User: The target is the sulfur carrier protein ThiS from Dietzia.

Target sequence: MIVTVNGEDRTLADGATVRALVTELDLPDEGVAIAVDGVVVPSSGWDDAPLGAGAEIDVLTAVQGG

Starting binder: NNLSKEEKEKAYKEVMKRIAELIEKEEDDEEAEKLLEFGLIFRMLFNGRPDIESSRNAYIEILGDEEKVDKMMEAYENEDYEKFLKLLQ

Co-folded model of the target and the binder:
């Protein structure tokens, strides 16, 4: 399935969760905030948050050096 | 919409800078995540993501103070970013 991440297309396995996206993007568990279709998903919920085709995902990371 | 586009962008950068400063000072990892989530919601709102109701509810969940959030959303809608920042602190 195809989703957008900060406005850019990315292909994920069908049934992928937000956690799977975090792994695909090689993001750390800390210093990252994620929203799906305009709704924030706290890191505690990433494993239980399935993504649908066409989901619009926004990712904000803390300072790269931090 | 009383501010010019350039004035809004300057105000946006000031809000995001303040949020980053608050995150750097925060010693509790969970609270630092809440501040980062707040910044993400602000970025989405500033970029014209018009689900105001969902953003309001998310801010209430993060801050735990509906009255404070209502005042912050009013300040945002009035483009009073100085008041918005004072309420955040």
């Amino acid at each position: 399935m195809i989703v957008t991440v900060n406005g850019e297309d990315r292909t994920l396995a069908d049934g992928a969760t937000v956690r799977a996206l975090v792994t695909e993007l090689d993001l750390p568990d800390e210093g990252v905030a994620i929203a799906v279709d305009g709704v924030v998903v706290p890191s505690s919920g990433w494993d239980d948050a399935p993504l649908g085709a066409g989901a619009e995902i926004d990712v904000l990371t803390a300072v790269q050096g931090g | 919409n009383n501010l010019s586009k350039e004035e809004k962008e300057k105000a946006y950068k000031e809000v995001m800078k303040r949020i980053a400063e608050l995150i750097e000072k925060e010693e509790d990892d969970e609270e630092a995540e809440k501040l980062l989530e707040f910044g993400l919601i602000f970025r989405m709102l500033f970029n014209g993501r018009p689900d105001i109701e969902s953003s309001r509810n998310a801010y209430i969940e993060i801050l735990g103070d509906e009255e404070k959030v209502d005042k912050m959303m009013e300040a945002y809608e009035n483009e009073d970013y100085e008041k918005f920042l004072k309420l955040l602190q």

Model: All structures and binding effects here are computed predictions, not experimental findings.

User: Binder Asp29 sits near target Glu30, Ile41 touches target Val40, and Met44 covers target Ala35, Gly38 and Asp58. With Asp29Phe+Ile41Phe+Met44Lys, is the binder predicted to become less sticky?

Model: Yes, much less sticky, with no reliable pose predicted. Lysine may be costly to bury where methionine fits, but its effect is not isolated.

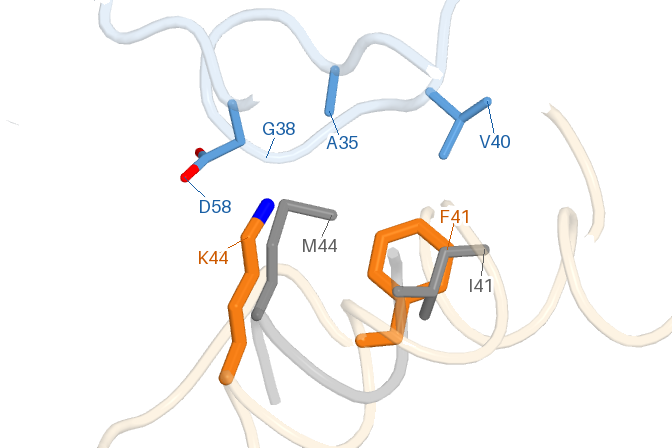
Met44Lys and Ile41Phe on the earlier pose, with old side chains gray, new ones orange, and target Ala35, Gly38, Val40 and Asp58 blue. Only one of the repeated predictions is pictured each time, with dashes for its possible hydrogen bonds; the text counts only contacts that most of the models share.

User: Glu24Phe+Asp29His+Met44Thr revisits two of those positions, plus Glu24, which has no steady target contact. Pick the word for predicted binding: stronger or weaker?

Model: Weaker by far, with no convincing pose. Threonine may be too short to replace methionine's packing.

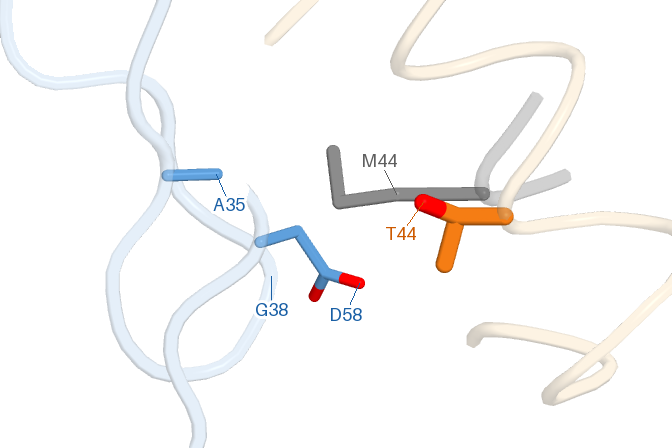
Met44Thr on the earlier pose, beside target Ala35, Gly38 and Asp58.

User: Binder Met16 grazes target Leu60, Glu37 touches target Val40, and Leu40 covers target Ala33, Ile34, Ala35, Asp58 and Leu60. If Met16Pro+Glu37Arg+Leu40Met were made, would you expect a stronger or weaker binder?

Model: Much weaker, and the prediction settles on no pose. Proline could disrupt the binder's first helix, and methionine may fit the target's strands less snugly.

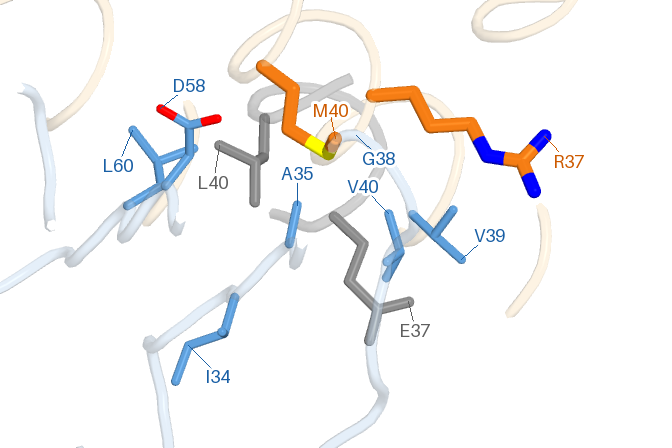
Leu40Met and Glu37Arg near target Ile34, Ala35, Val40, Asp58 and Leu60.

User: Binder Arg43 hydrogen-bonds to target Asn6 and the Val59 backbone, and touches target Leu60. Does Leu40Thr+Arg43Gly+Met44Gly reduce predicted binding?

Model: Yes, greatly, leaving no dependable pose. Three interface side chains shrink or vanish, and adjacent glycines probably loosen the binder's second helix.

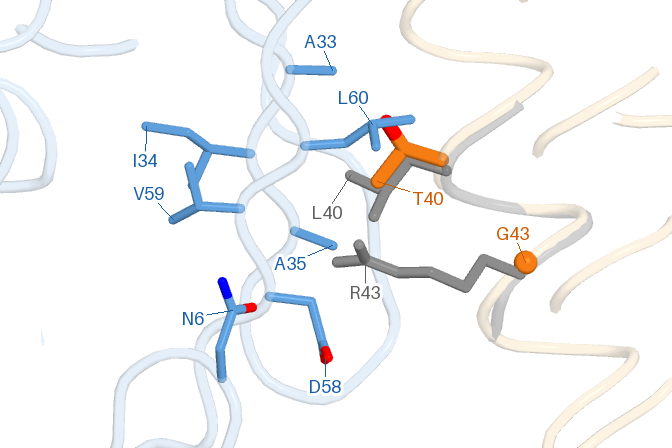
Leu40Thr and Arg43Gly on the earlier pose, near target Asn6, Ala33, Val59 and Leu60.

User: Asp29Lys+Ile41Val+Glu67Lys alters the neighbors of target Glu30 and Val40, plus a position outside the interface. Is the binder predicted to become less sticky?

Model: No, it is predicted to be stickier, and becomes the incumbent. Lys29 forms a salt bridge with target Glu30, while Val41 only brushes target Val40. Turning repulsion into attraction is the likeliest explanation, though all three substitutions come together.

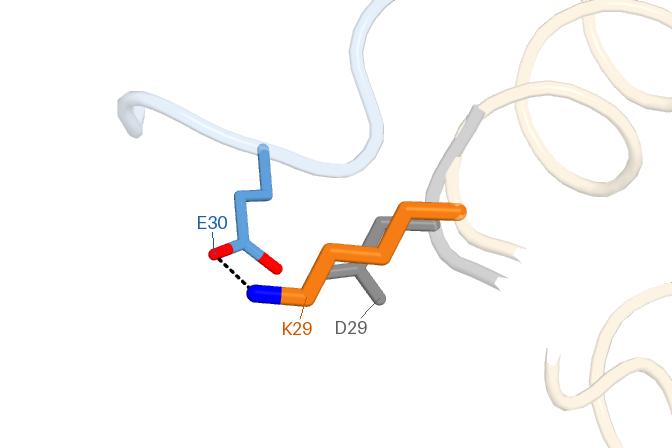
Asp29Lys beside target Glu30.

User: Binder Glu33 hydrogen-bonds to target Ser43, Pro50 touches target Gly38, and Ala58 has no steady partner. Is modelled binding stronger or weaker with Glu33Gln+Pro50Ile+Ala58Gly?

Model: Stronger, so all three carry forward. Gln33 bonds instead to the target's Val32 backbone, Ile50 keeps the Gly38 contact, and binder Arg49 gains packing against target Asp58. Glutamine can donate hydrogen bonds as well as accept them, which may suit an exposed strand.

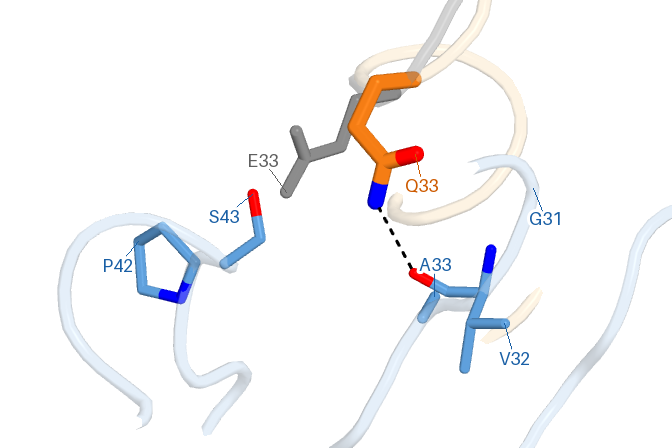
Glu33Gln near target Val32, Pro42 and Ser43.

User: Glu37Asp+Leu40Ala+Arg43Ala shortens side chains meeting target Val40, the strands and Asn6. Would you expect a stronger or weaker binder?

Model: Much weaker, in a shifted predicted pose. Asp37 reaches target Pro42 and Ser43, Ala40 keeps only target Ala33, and Ala43 lacks arginine's hydrogen bonds. Binder Gln33 loses its bond too. The alanines probably leave too little to anchor the helix.

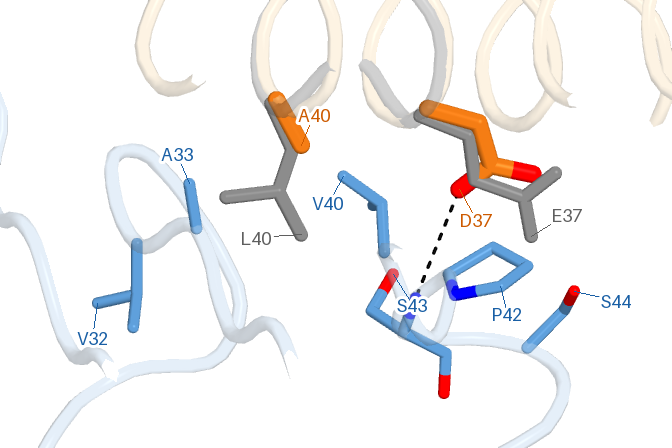
Leu40Ala and Glu37Asp near target Ala33, Pro42 and Ser43, with the old binder overlaid on the new pose.

User: Binder Arg49 forms salt bridges with target Glu56 and Asp58. Does Glu37Ala+Met44Asp+Arg49Leu, which also replaces two packing residues, reduce predicted binding?

Model: Yes, sharply. The binder sits differently, and none of the new residues holds a target contact. Removing a positive charge and adding a negative one likely disfavors this acidic patch.

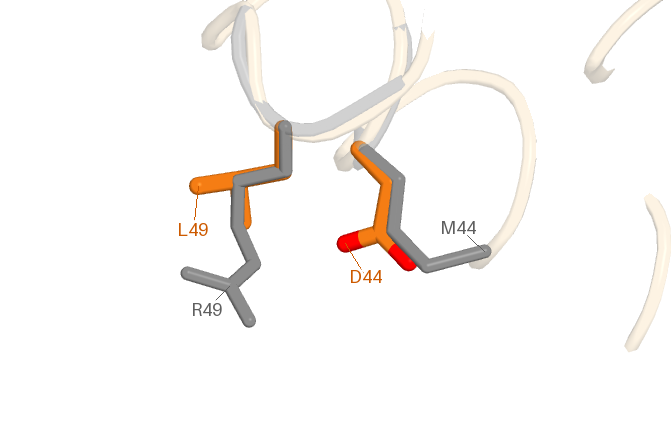
Met44Asp and Arg49Leu, with the old binder overlaid on the new pose.

User: Binder Leu36 lies against target Gly31, Val32, Ala33, Leu60 and Ala62, while Glu24 is off the interface. With Glu24Leu+Leu36Phe, does predicted stickiness fall?

Model: Yes, steeply. Phe36 gains target Thr61 but loses Val32 and Ala33, while binder Gln33 gains a bond to the target's Gly31 backbone. The ring may be too bulky for leucine's niche.

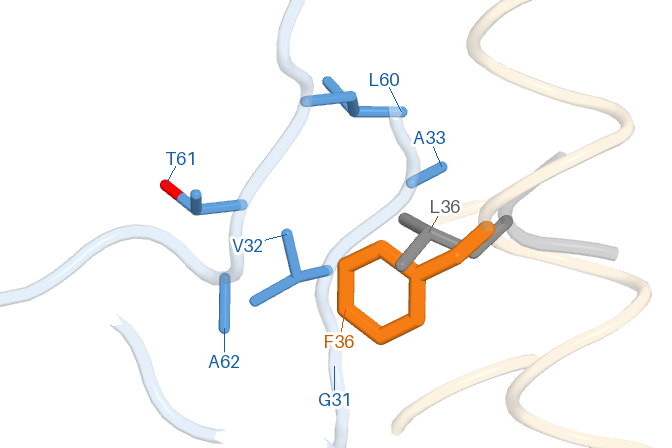
Leu36Phe among target Gly31, Val32, Ala33, Leu60, Thr61 and Ala62.

User: Binder Gly39 skims target Leu60, and Met73 makes no lasting contact. Which word fits predicted binding for Gly39Ala+Met73Ile: stronger or weaker?

Model: Stronger, making this the incumbent. The contacts are essentially unchanged and do not explain it. Alanine may steady the helix, or Ile73 may improve internal packing.

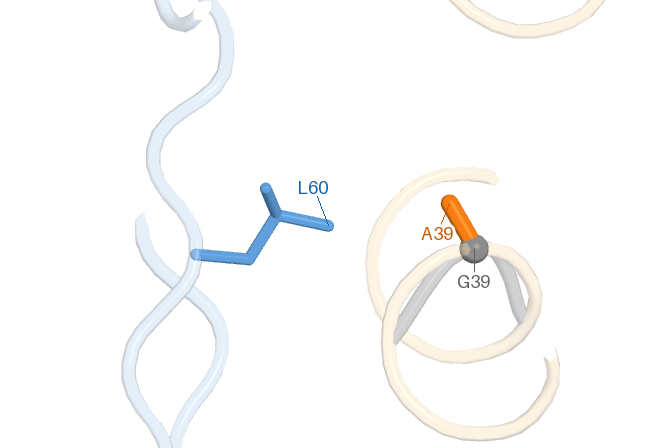
Gly39Ala beside target Leu60.

User: Binder Met16 now rests on target Leu60, which Ala39 only grazes. Would you expect Met16Thr+Ala39Ile to give a stronger or weaker binder?

Model: Weaker, by prediction. Ile39 presses against target Leu60, but Thr16 loses contact. The trade may be a poor one, and both new residues favor helices less.

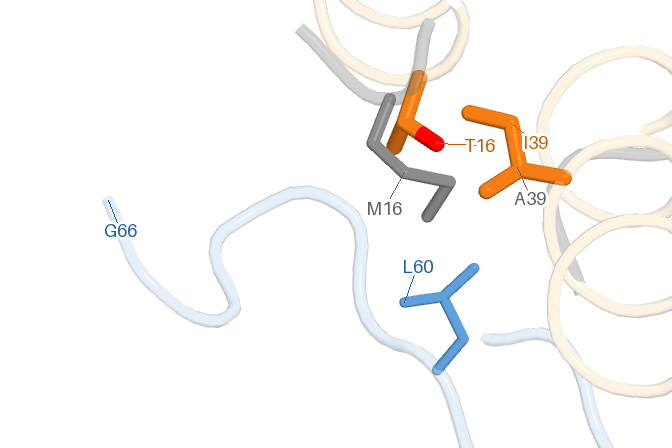
Ala39Ile and Met16Thr near target Leu60 and Gly66.

User: Binder Lys13 has no steady partner, whereas Arg49 pairs with target Glu56 and Asp58. Does Lys13His+Arg49Asn reduce computed binding?

Model: Yes, greatly. Asn49 touches target Asp58 without either salt bridge, the pose shifts, and binder Lys29 loses its bridge to target Glu30. Arginine's charge and reach probably help position the binder.

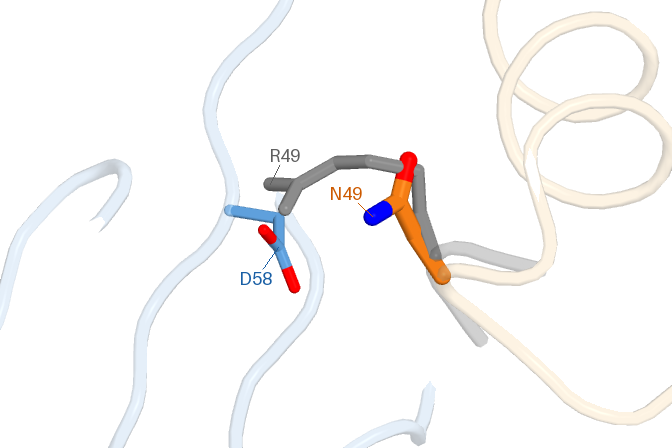
Arg49Asn near target Asp58, with the old binder overlaid on the new pose.

User: Of the residues replaced in Lys13Arg+Lys17Phe+Glu37Arg, only Glu37 steadily touches the target, at Val40. Is this design predicted to be less sticky?

Model: Yes, far less. Arg37 still meets target Val40 and the others stay off the interface, so the contacts offer no explanation.

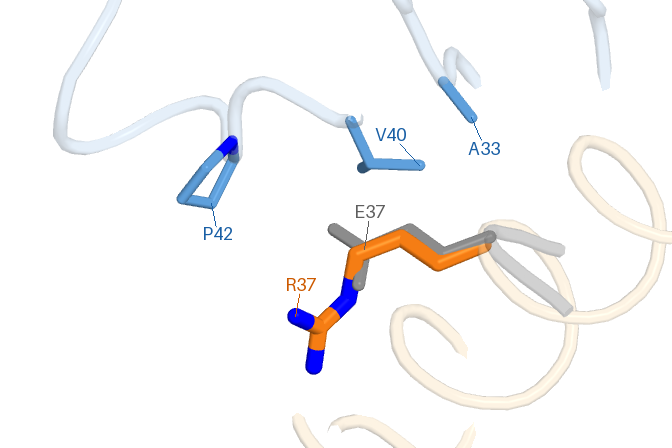
Glu37Arg near target Ala33, Val40 and Pro42.

User: Val15Thr+Ile52Glu+Tyr59Trp replaces three residues without stable target contacts. Pick the word for predicted binding: stronger or weaker?

Model: Stronger, and it becomes the incumbent. The new residues make no steady contacts either, so the cause is unclear, perhaps an effect on the binder's own fold.

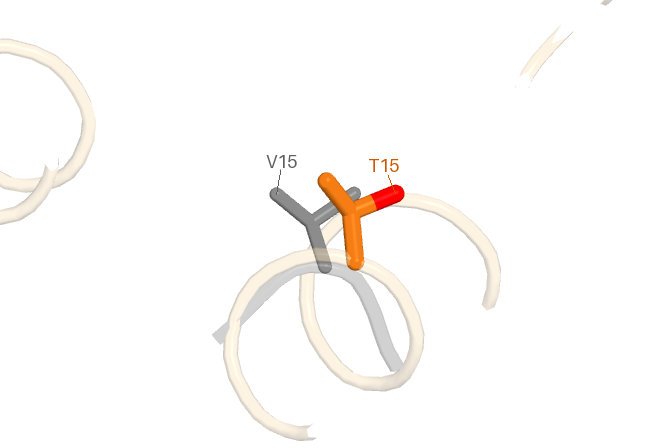
Val15Thr in the binder.

User: Binder Ala20 lacks a partner, Gln33 bonds to the target's Val32 backbone, and Ala39 brushes target Leu60. With Ala20Gln+Gln33Asp+Ala39His, would you expect a stronger or weaker binder?

Model: Weaker, as modelled. Gln20 grazes target Ala62, Asp33 bonds to the target's Gly31 backbone, and His39 leans on target Leu60. Negative charge near target Glu30 may outweigh the added packing.

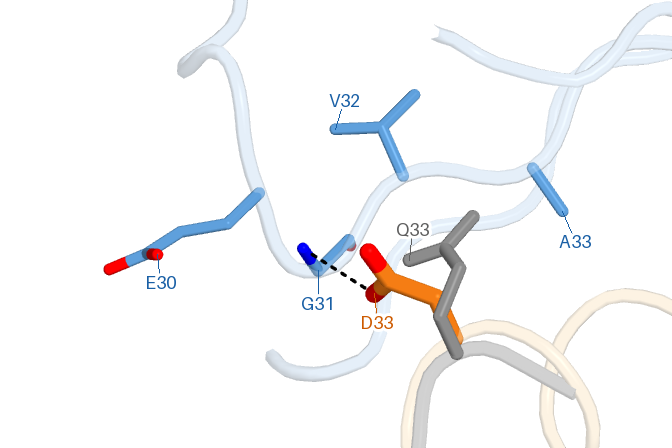
Gln33Asp near target Glu30, Gly31, Val32 and Ala33.

User: Binder Leu36 covers target Gly31 through Ala33 and Leu60, Arg43 bonds to target Asn6 and Val59, and Ile50 touches target Gly38. Does Leu36Phe+Arg43Ala+Ile50Val reduce predicted binding?

Model: Yes, severely. Val50 keeps its contact, but Phe36 again leaves target Val32 and Ala33, and Ala43 loses touch. Both losses plausibly contribute.

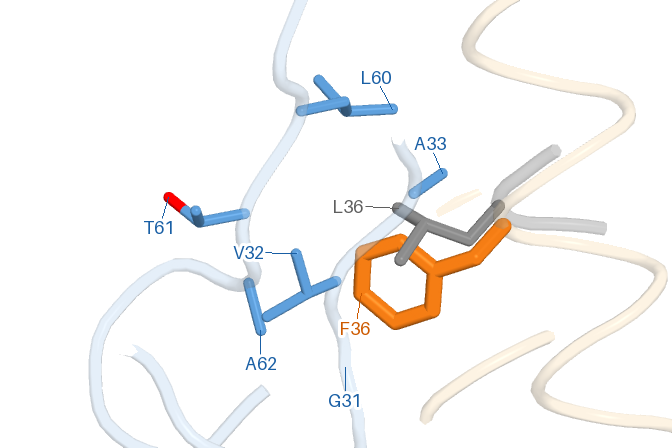
Leu36Phe near target Val32, Ala33, Leu60 and Thr61.

User: Leu40Phe+Arg49His replaces the leucine on the target's strands and the arginine bridging target Glu56 and Asp58. Does the modelled binder become less sticky?

Model: Yes, much less, and no trustworthy pose emerges. Phenylalanine may crowd the strands, while the shorter, mostly neutral histidine is unlikely to sustain both bridges.

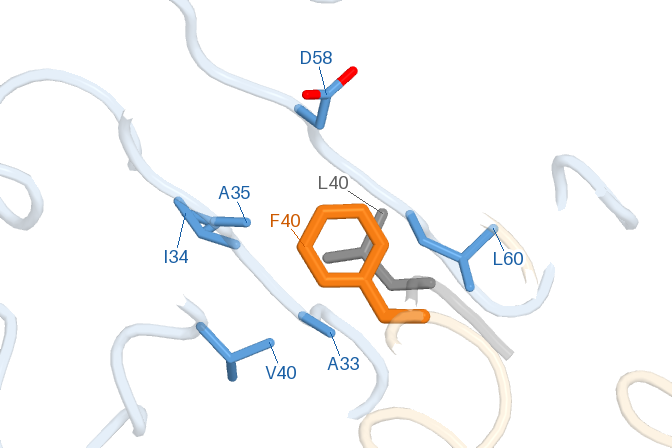
Leu40Phe among target Ala33, Ile34, Ala35, Asp58 and Leu60.

User: Lys29His+Gln33Trp+Arg43Tyr changes the partners of target Glu30, Val32, Asn6 and Val59. Is predicted binding stronger or weaker?

Model: Far weaker. Trp33 keeps the backbone bond and adds packing with target Glu30 and Ser43, but His29 loses the salt bridge and Tyr43 merely rests on target Asp58. Extra bulk apparently cannot replace those polar links.

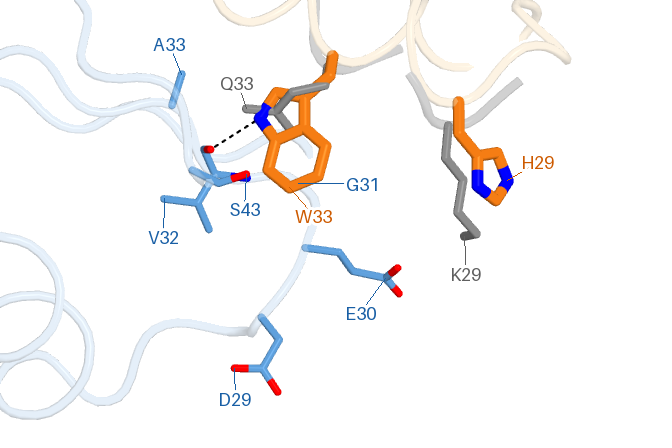
Gln33Trp and Lys29His near target Glu30, Val32 and Ser43.

User: Binder Leu36 and Leu40 share target Ala33 and Leu60. If Leu36Phe+Leu40Phe were made, would you expect a stronger or weaker binder?

Model: Much weaker, in a different predicted pose. Phe36 takes over Leu40's former patch, leaving Phe40 just skimming target Asn6 and Asp58. Two rings probably cannot fit the original arrangement.

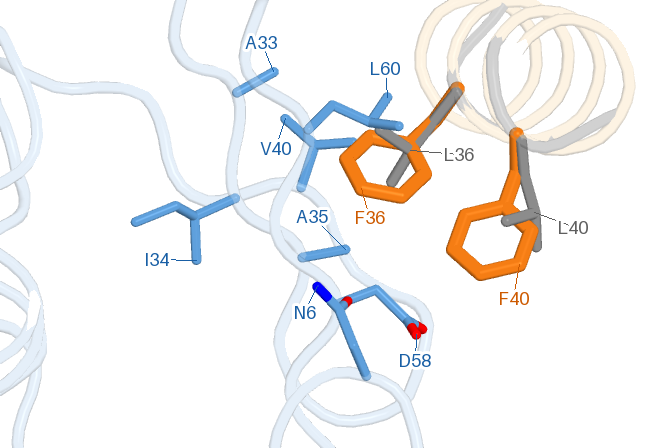
Leu36Phe and Leu40Phe near target Asn6, Ala33, Asp58 and Leu60, with the old binder overlaid on the new pose.

User: Which design is best overall?

Model: The incumbent, combining Asp29Lys+Ile41Val+Glu67Lys, Glu33Gln+Pro50Ile+Ala58Gly, Gly39Ala+Met73Ile and Val15Thr+Ile52Glu+Tyr59Trp. It is predicted to bind far better than the starting binder, with a confidently modelled interface.

Final binder: NNLSKEEKEKAYKETMKRIAELIEKEEDKEEAQKLLEFALVFRMLFNGRIDEESSRNGWIEILGDEKKVDKMIEAYENEDYEKFLKLLQ

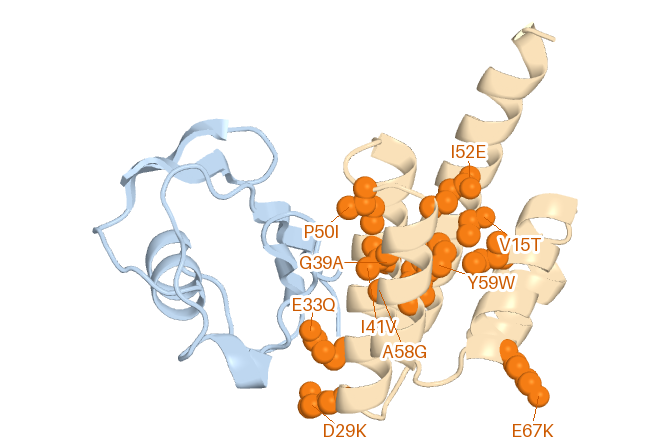
The final complex, with the target pale blue, the binder pale orange, and side chains that differ from the start as orange spheres.

User: What does this target want from a binder?

Model: The predictions favor a helix laying nonaromatic, hydrophobic side chains, Leu36, Leu40 and Met44, across the target's strands around Ala33, Ala35 and Leu60. Around them, they favor positive charges facing acids: binder Lys29 at target Glu30, and binder Arg49 at target Glu56 and Asp58. Binder Gln33 and Arg43 supply hydrogen bonds to the target's backbone, with Arg43 also reaching target Asn6. Binder Glu37 and Ile50 add packing on target Val40 and Gly38, and a small alanine suits binder position 39.

The predictions disfavor designs with rings at binder positions 36 or 40, short or charged replacements for Met44, arginine at 37, or loss of Arg43 or Arg49. Because the substitutions come in groups, each of these single-position preferences remains an inference.